# Swapping side chains on a nanobody against LexA

The target is the repressor LexA from Bacillota: MEKKGLIRRDPTKPRAIELLNQEESESFNNFAQTVARVPVVGKVTAGVPITATENIEDYFPLPDHYTRDGEIFMLSVVGDSMIEAGIHNGDYVIVRQQQTANNGDIVVAMTEDDEATVKTFYKEKDHIRLQPENPTMEPLRLKHVTILGKVVGLFRDLN

The starting binder is a nanobody (VHH): EVKLVESGGGLVQPGGSLRLSCAASGSTSRILILGWYRQTPGKQRDLVADIGRHGWIYYGDSVKGRFTISRDNTKNTVYLQMNSLKPEDTAVYYCYGMDASAREYWGQGTQVTVSS

This is the structural model for those sequences.
């Protein structure tokens, strides 16, 4: 069964699914546009699920095809460590939850101070390098890194 | 508990305008999404528009450019300004809310009829 909540199902799907949708709350039809309401997280706390209710401060409407490959959350960017990657203070990063990354991925990672950071990920011989995309800032080199997700998009409000 | 109460429905001629209001009461500090769905007999409810606390808006394709949603967070009230109304806009309009726990709330509905 597909995602619940924000996604409507195409009514041209097999009739067997139709019986479960008599209440019309999760029904779908073949002409409806669908939007996922993606949680916008204000605070990331070590040991607590990213989308725990206490961390959610809003929901953002995102076309649902962006949510097909995993769970998505959004996080506001503070600071300028990624300015050369085009990510500015006050932007929102769109993040696919995952615990691994490939070299060159922009990730959200948890630091030892229980703070989330946005950096470019590199696995080196005996450590992980979290690279700022800002020439005035030094990389972090860590034996262990908790990856919270991969940045897959960006939203910038120009108001 | 959250209660949603709609107002502003009625009968209007094609090309006319109506403004719907919905006041949320109760434990409203955690209402993140407010919006409107509509339903015609024999059809499922369709999302008309919704708006988050930051003002992020989604419009259904059939109402873009004609309808405007807004909210007043201090009054916990959402508004739907409906312009250039067409007969196909005739429906029961339901106020919709969702809190941080993704719990959904529905108003009782208000009838909008667009007819000559």
């Amino acid at each position: 069964m597909e995602k619940k909540g924000l996604i409507r199902r195409d009514p041209t799907k097999p009739r067997a699914i139709e019986l479960l949708n008599q209440e019309e709350s999760e029904s779908f039809n073949n002409f409806a546009q669908t939007v996922a309401r993606v949680p916008v997280v204000g605070k990331v706390t070590a040991g607590v699920p990213i989308t725990a209710t206490e961390n959610i401060e809003d929901y953002f409407p995102l076309p649902d095809h962006y949510t097909r490959d995993g769970e998505i959350f959004m996080l506001s960017v503070v600071g300028d460590s990624m300015i050369e990657a085009g990510i500015h203070n006050g932007d929102y990063v769109i993040v696919r939850q995952q615990q691994t990354a490939n070299n060159g991925d922009i990730v959200v990672a948890m630091t030892e101070d229980d703070e989330a950071t946005v950096k470019t990920f590199y696995k080196e011989k005996d450590h992980i390098r979290l690279q700022p995309e800002n020439p005035t800032m030094e990389p972090l080199r860590l034996k262990h890194v908790t990856i919270l997700g991969k940045v897959v998009g960006l939203f910038r409000d120009l108001n | 508990e959250v209660k949603l109460v709609e107002s502003g429905g009625g009968l209007v001629q094609p090309g006319g305008s109506l403004r719907l209001s919905c006041a949320a009461s109760g434990s409203t500090s955690r209402i993140l999404i407010l919006g409107w769905y509509r339903q015609t007999p024999g059809k499922q409810r369709d999302l008309v528009a919704d708006i988050g606390r930051h003002g992020w808006i989604y419009y259904g394709d059939s109402v873009k450019g004609r309808f405007t949603i807004s909210r007043d967070n201090t009054k916990n009230t959402v508004y739907l300004q409906m312009n250039s109304l067409k007969p196909e806009d005739t429906a029961v309009y339901y106020c919709y809310g969702m809190d941080a726990s993704a719990r959904e709330y529905w108003g009782q509905g208000t009838q909008v009829t667009v007819s000559s």

The site centers on LexA's strands, which present a positive R37, acidic E57 and D58, and the largely nonpolar V35, Y59, F60, P61, Y92 and F155. T51, T53 and I56 lie alongside. All structures and outcomes here are computed, not measured.

Numbering is sequential along each chain, with no antibody scheme. Swapped residues always belong to the nanobody, and each variant is compared with the baseline, the best design so far.

## I33->F, Y58->R and Y96->M

I33 in CDR1 rests against LexA's R37 and Y59, Y58 in CDR2 against its V35 and P61, and Y96 in CDR3 against R37. With all three swapped, predicted binding is much weaker.

F33 keeps its neighbors, but M96 has no lasting contact, and the nanobody's Y37 loses a hydrogen bond to R37. R58 bonds to the V35 backbone while bringing positive charge near R37, so repulsion may contribute.

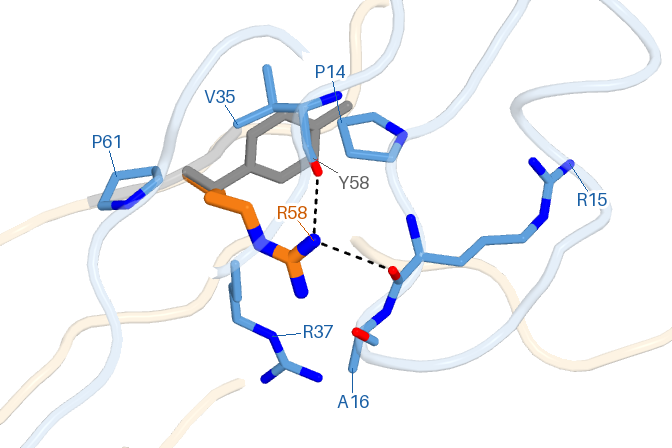
Y58->R near LexA's V35, R37 and P61, with the old binder laid onto the new pose (old side chain gray, new one orange, target residues blue). These views use one predicted model apiece and draw its polar contacts as dashes; a bond that most other predictions lack is treated as absent in the text.

## H54->K

H54 in CDR2 touches LexA's E57 and D58, hydrogen-bonding to D58 through both backbone and side chain. The lysine variant is a poorer predicted binder.

Only the backbone bond survives. In this pose, lysine apparently gives up histidine's contacts without pairing with either acid.

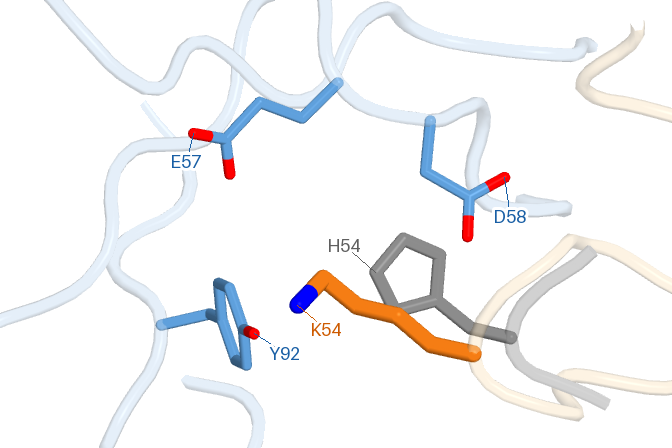
H54->K beside LexA's E57, D58 and Y92.

## H54->Y, Y96->G and S101->K

H54 again gives up its place by LexA's E57 and D58, and Y96 its place on R37, while S101 in CDR3 only grazes T53. The calculation disfavors this set.

Y54 hydrogen-bonds to E57 and K101 reaches T53, but the side-chain bond to D58 disappears and G96 offers R37 nothing. Those losses may outweigh the gains.

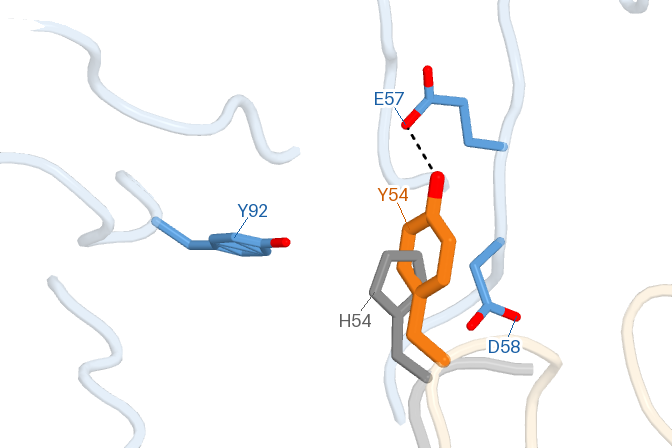
H54->Y with LexA's E57, D58 and Y92.

## L32->F, Y96->L and S101->Y

L32 in CDR1 lies along LexA's E57, D58 and Y59, with Y96 on R37 and S101 at the edge of T53. Swapping them is predicted to be very damaging.

F32 extends to I56 and Y101 meets T53, while L96 loses R37. That loss is a recurring suspect, though the contacts hardly explain so large a drop.

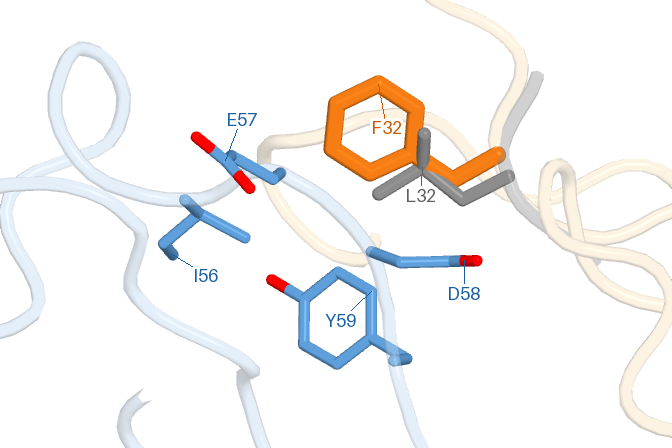
L32->F against LexA's I56, E57, D58 and Y59.

## Y58->D, Y96->R and A100->L

Y58 covers LexA's V35 and P61, Y96 meets R37, and A100 in CDR3 bonds to Y59 through its backbone. This variant is a far poorer predicted binder.

No reliable complex emerges. An acid on a nonpolar patch, an arginine facing R37 and extra bulk at 100 are all plausible liabilities.

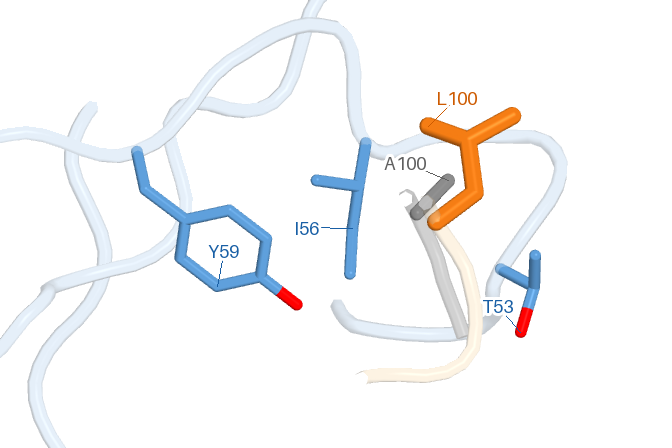
A100->L near LexA's T53, I56 and Y59, with the variant laid onto the earlier pose.

## H54->R, M98->H and A100->W

H54 holds LexA's D58, M98 in CDR3 leans on R37 and Y59, and A100 makes its backbone bond to Y59. The calculation strongly disfavors the trio.

The binder's placement is too uncertain to read contacts from. All three side chains grow bulkier, so crowding is possible.

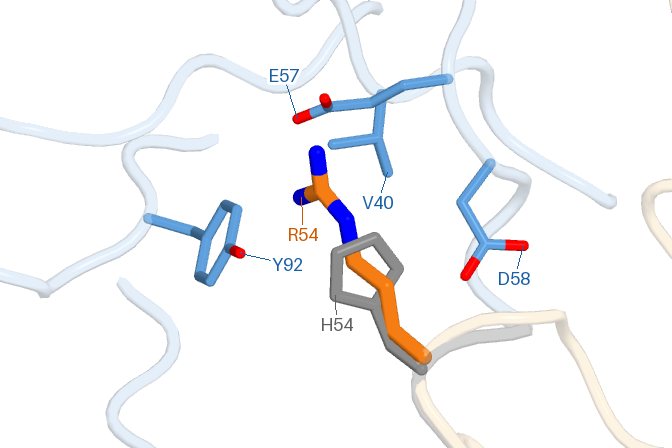
H54->R near LexA's V40, E57, D58 and Y92, with the variant laid onto the earlier pose.

## A100->L

Here only A100, the backbone partner of LexA's Y59, changes. Predicted binding is much weaker.

Again the model settles on no convincing arrangement. Leucine could make the same backbone bond, so its bulk is the likelier problem. This swap alone could account for the earlier result with Y58->D and Y96->R.

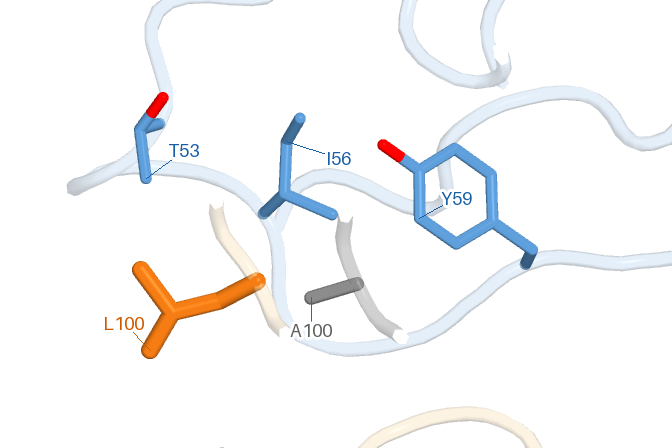
A100->L beside LexA's T53, I56 and Y59.

## Y96->D and A102->R

Y96 sits against LexA's R37, and A102 in CDR3 just brushes Y59. The pair is predicted to be advantageous and becomes the baseline.

D96 forms a salt bridge with R37, and R102 hydrogen-bonds to T51. The pose shifts, bringing the nanobody's I33 and D50 onto P61 and its L47 onto V35, at the cost of hydrogen bonds from its Y37 and A100. Charge pairing is an appealing explanation, but neither swap is tested alone.

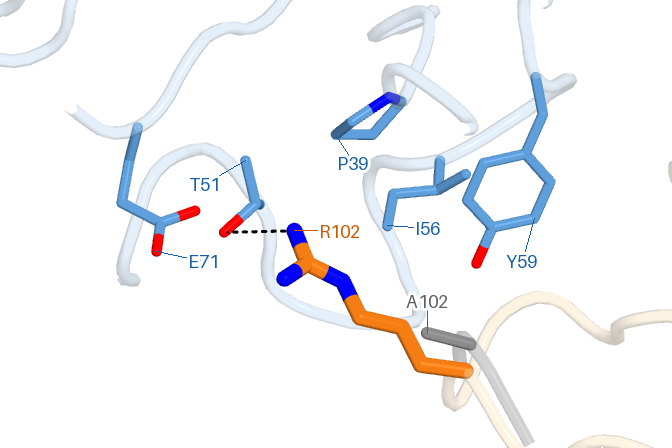
A102->R near LexA's P39, T51, I56 and Y59, with the old binder laid onto the new pose.

## G55->E, W56->V and R102->H

In CDR2, G55 has no regular partner, whereas W56 spreads across LexA's V40, D58, F60, Y92 and F155. R102 bonds to T51. Replacing them is predicted to be severely damaging.

No dependable pose results. Valine probably cannot cover tryptophan's broad, aromatic-rich patch, although the other swaps may share the blame.

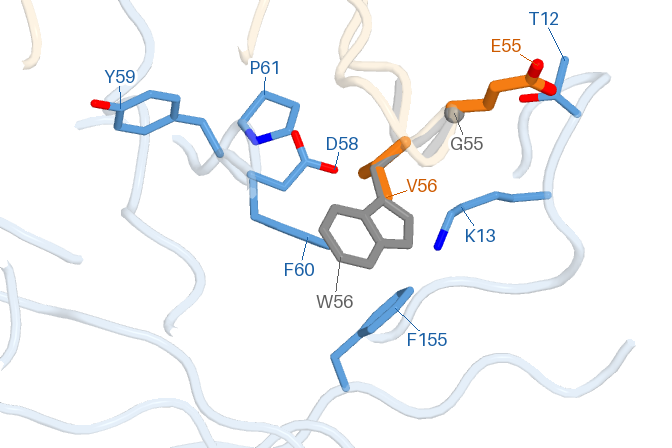
W56->V and G55->E near LexA's D58, F60, P61 and F155, with the variant laid onto the earlier pose.

## G52->S

G52 in CDR2 lies just within reach of LexA's D58 and Y59. Serine makes a better predicted binder and is carried forward.

S52 hydrogen-bonds to D58, while the nanobody's H54 slips off E57. A small hydroxyl seems to suit this spot, serving the acid with little added bulk.

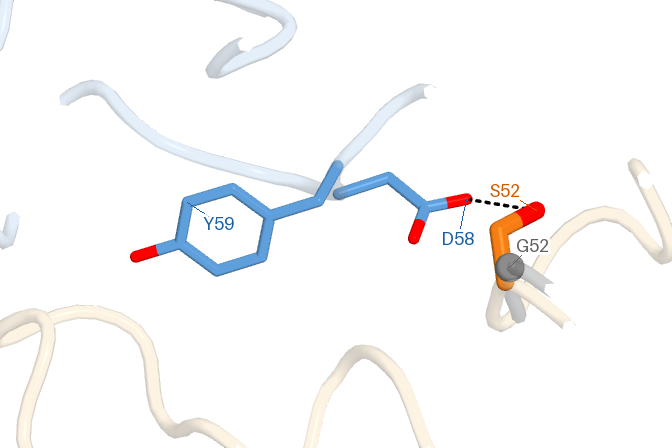
G52->S next to LexA's D58 and Y59.

## Y58->F

Y58 now lies over LexA's V35, P61 and P63. Phenylalanine is predicted to be tolerated, with no clear gain, so tyrosine stays.

F58 touches the same residues, suggesting that the ring matters more than the hydroxyl.

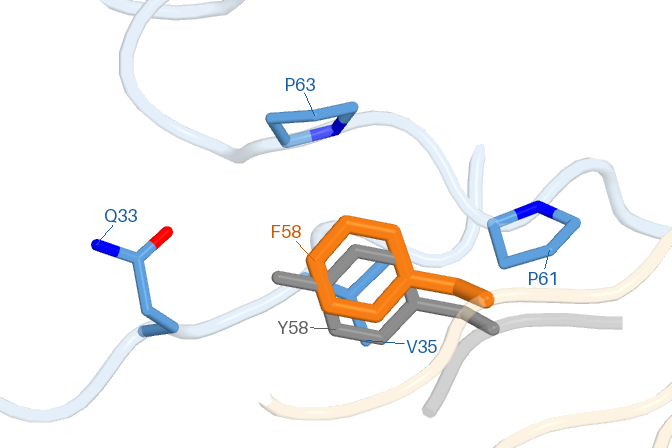
Y58->F over LexA's Q33, V35, P61 and P63.

## I33->L, D50->N and H54->N

I33 contacts LexA's R37, Y59 and P61. D50 in CDR2 pairs with R37 and touches P61, and H54 bonds to D58. The calculation disfavors the combined swaps.

N54 preserves the D58 bonds, but L33 leaves P61, and N50 loses the salt bridge and nearly all contact with P61. The nanobody's R102 trades T51 for R37's backbone and Y59. Thinner coverage of P61 may be part of the cost.

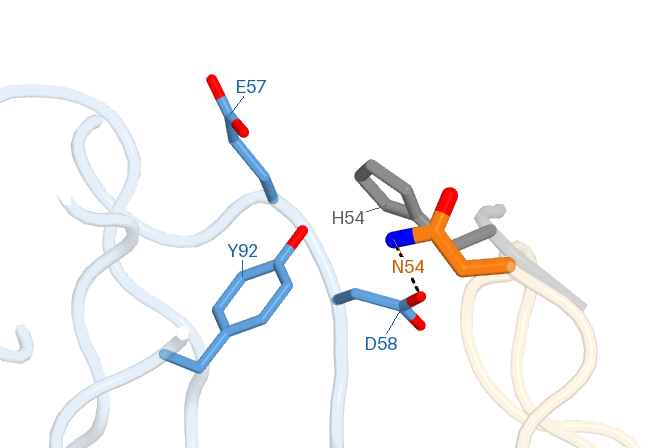
H54->N beside LexA's E57, D58 and Y92.

## D50->V, H54->K and E104->D

D50 and CDR3's E104 both form salt bridges with LexA's R37, while H54 holds D58. Predicted binding is stronger with these swaps, and all three join the baseline.

V50 stays against P61, and D104 keeps the bridge to R37. K54 now pairs with E57 and hydrogen-bonds to Y92, retaining its backbone bond to D58. Lysine is disfavored alone in the starting design, so its value probably depends on the surrounding residues and pose. With D96 and D104 serving R37, an acid at 50 appears dispensable.

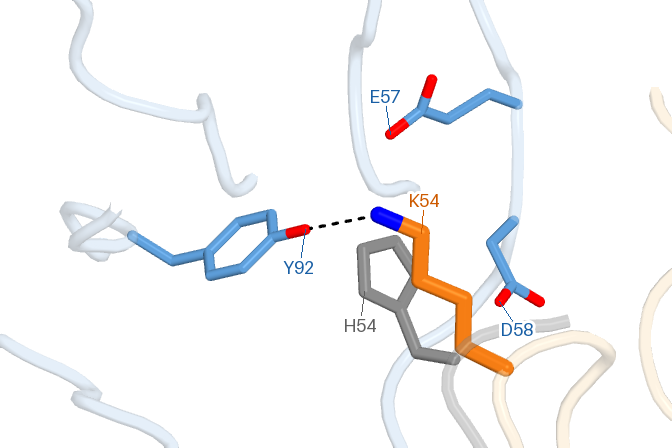
H54->K among LexA's E57, D58 and Y92.

## K54->L and M98->V

K54 engages LexA's E57, D58 and Y92, and M98 rests on R37 and Y59. The resulting variant is a poorer predicted binder.

V98 keeps both neighbors, though the nanobody's I33 comes off R37. L54 remains by D58 but cannot bond to E57 or Y92 with its nonpolar side chain, a likely source of the decline.

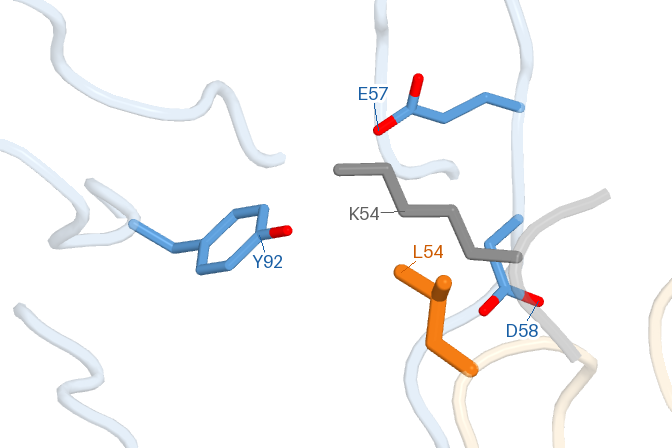
K54->L near LexA's E57, D58 and Y92.

## I57->Y

I57 in CDR2 only skims LexA's P61. Predicted binding is essentially unchanged, and isoleucine is retained.

Y57 is just as peripheral, so the larger ring seems to find nothing useful.

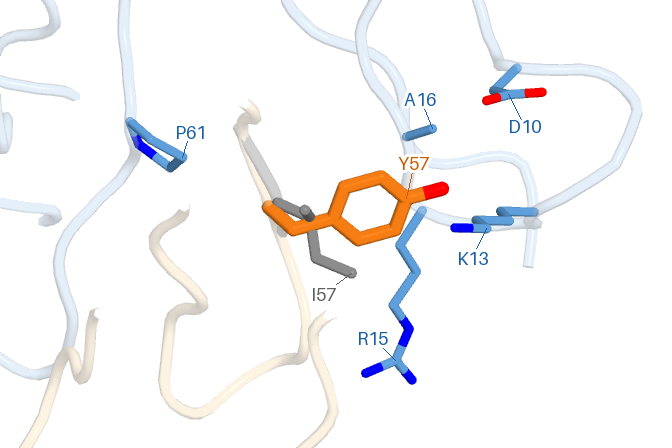
I57->Y near LexA's K13, R15 and P61, with the old binder laid onto the new pose.

## Y58->W and D104->E

Y58 spans LexA's V35, P61 and P63, and D104 pairs with R37. The calculation rates this variant level with the baseline, which stands.

W58 covers V35 and P61 but not P63, and E104 keeps the salt bridge. Both swaps conserve the chemistry, which likely explains the tie.

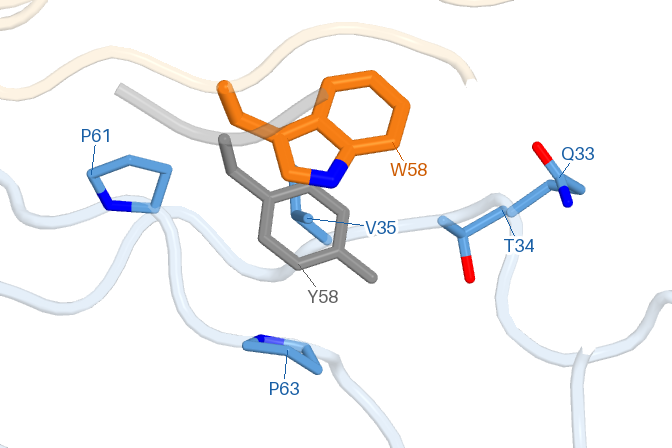
Y58->W over LexA's V35, P61 and P63.

## Y58->K, D96->G and R103->E

Y58 occupies LexA's V35 and P61 patch, D96 pairs with R37, and R103 in CDR3 has no consistent partner. These swaps are predicted to be highly damaging.

The model cannot place the binder with confidence. Losing the ring and a salt bridge together is a plausible cause.

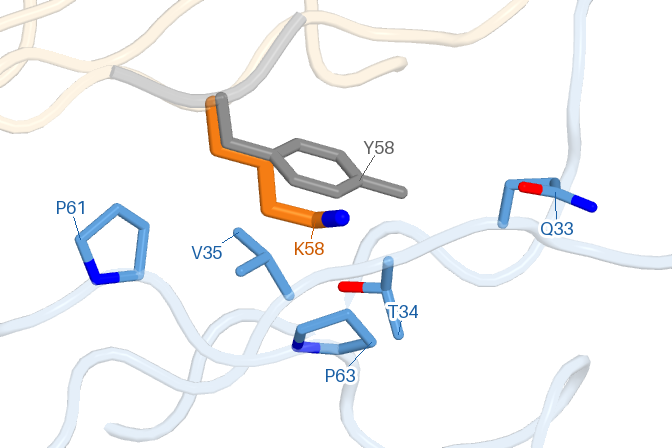
Y58->K near LexA's V35, P61 and P63, with the variant laid onto the earlier pose.

## What LexA asks of a binder

The best design carries D50->V, G52->S, H54->K, Y96->D, A102->R and E104->D: EVKLVESGGGLVQPGGSLRLSCAASGSTSRILILGWYRQTPGKQRDLVAVISRKGWIYYGDSVKGRFTISRDNTKNTVYLQMNSLKPEDTAVYYCDGMDASRRDYWGQGTQVTVSS

Its modelled interface is confident, and it is a far better predicted binder than the start.

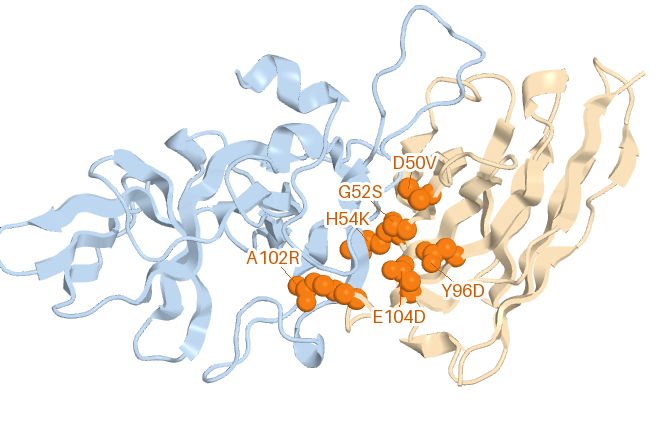
The final complex, with LexA pale blue, the nanobody pale orange and the changed side chains as orange spheres.

The predictions favor acids facing LexA's R37: aspartate at binder position 96 and either acid at 104. Near the target's E57 and D58, they favor serine at 52, although its hydrogen bond is not seen in the final model, and lysine at 54 when the pose lets it reach E57 and Y92.

Binder W56 covers the target's F60, Y92 and F155, while position 58 accepts tyrosine, phenylalanine or tryptophan over V35 and P61. The nonpolar L32, I33 and M98 flank the target's Y59, and binder R102 reaches T51.

The clearest thing to avoid is bulk at 100. Charge at 58, a small side chain at 56 and replacements at 96 that abandon R37 also appear only in disfavored variants, though always alongside other swaps.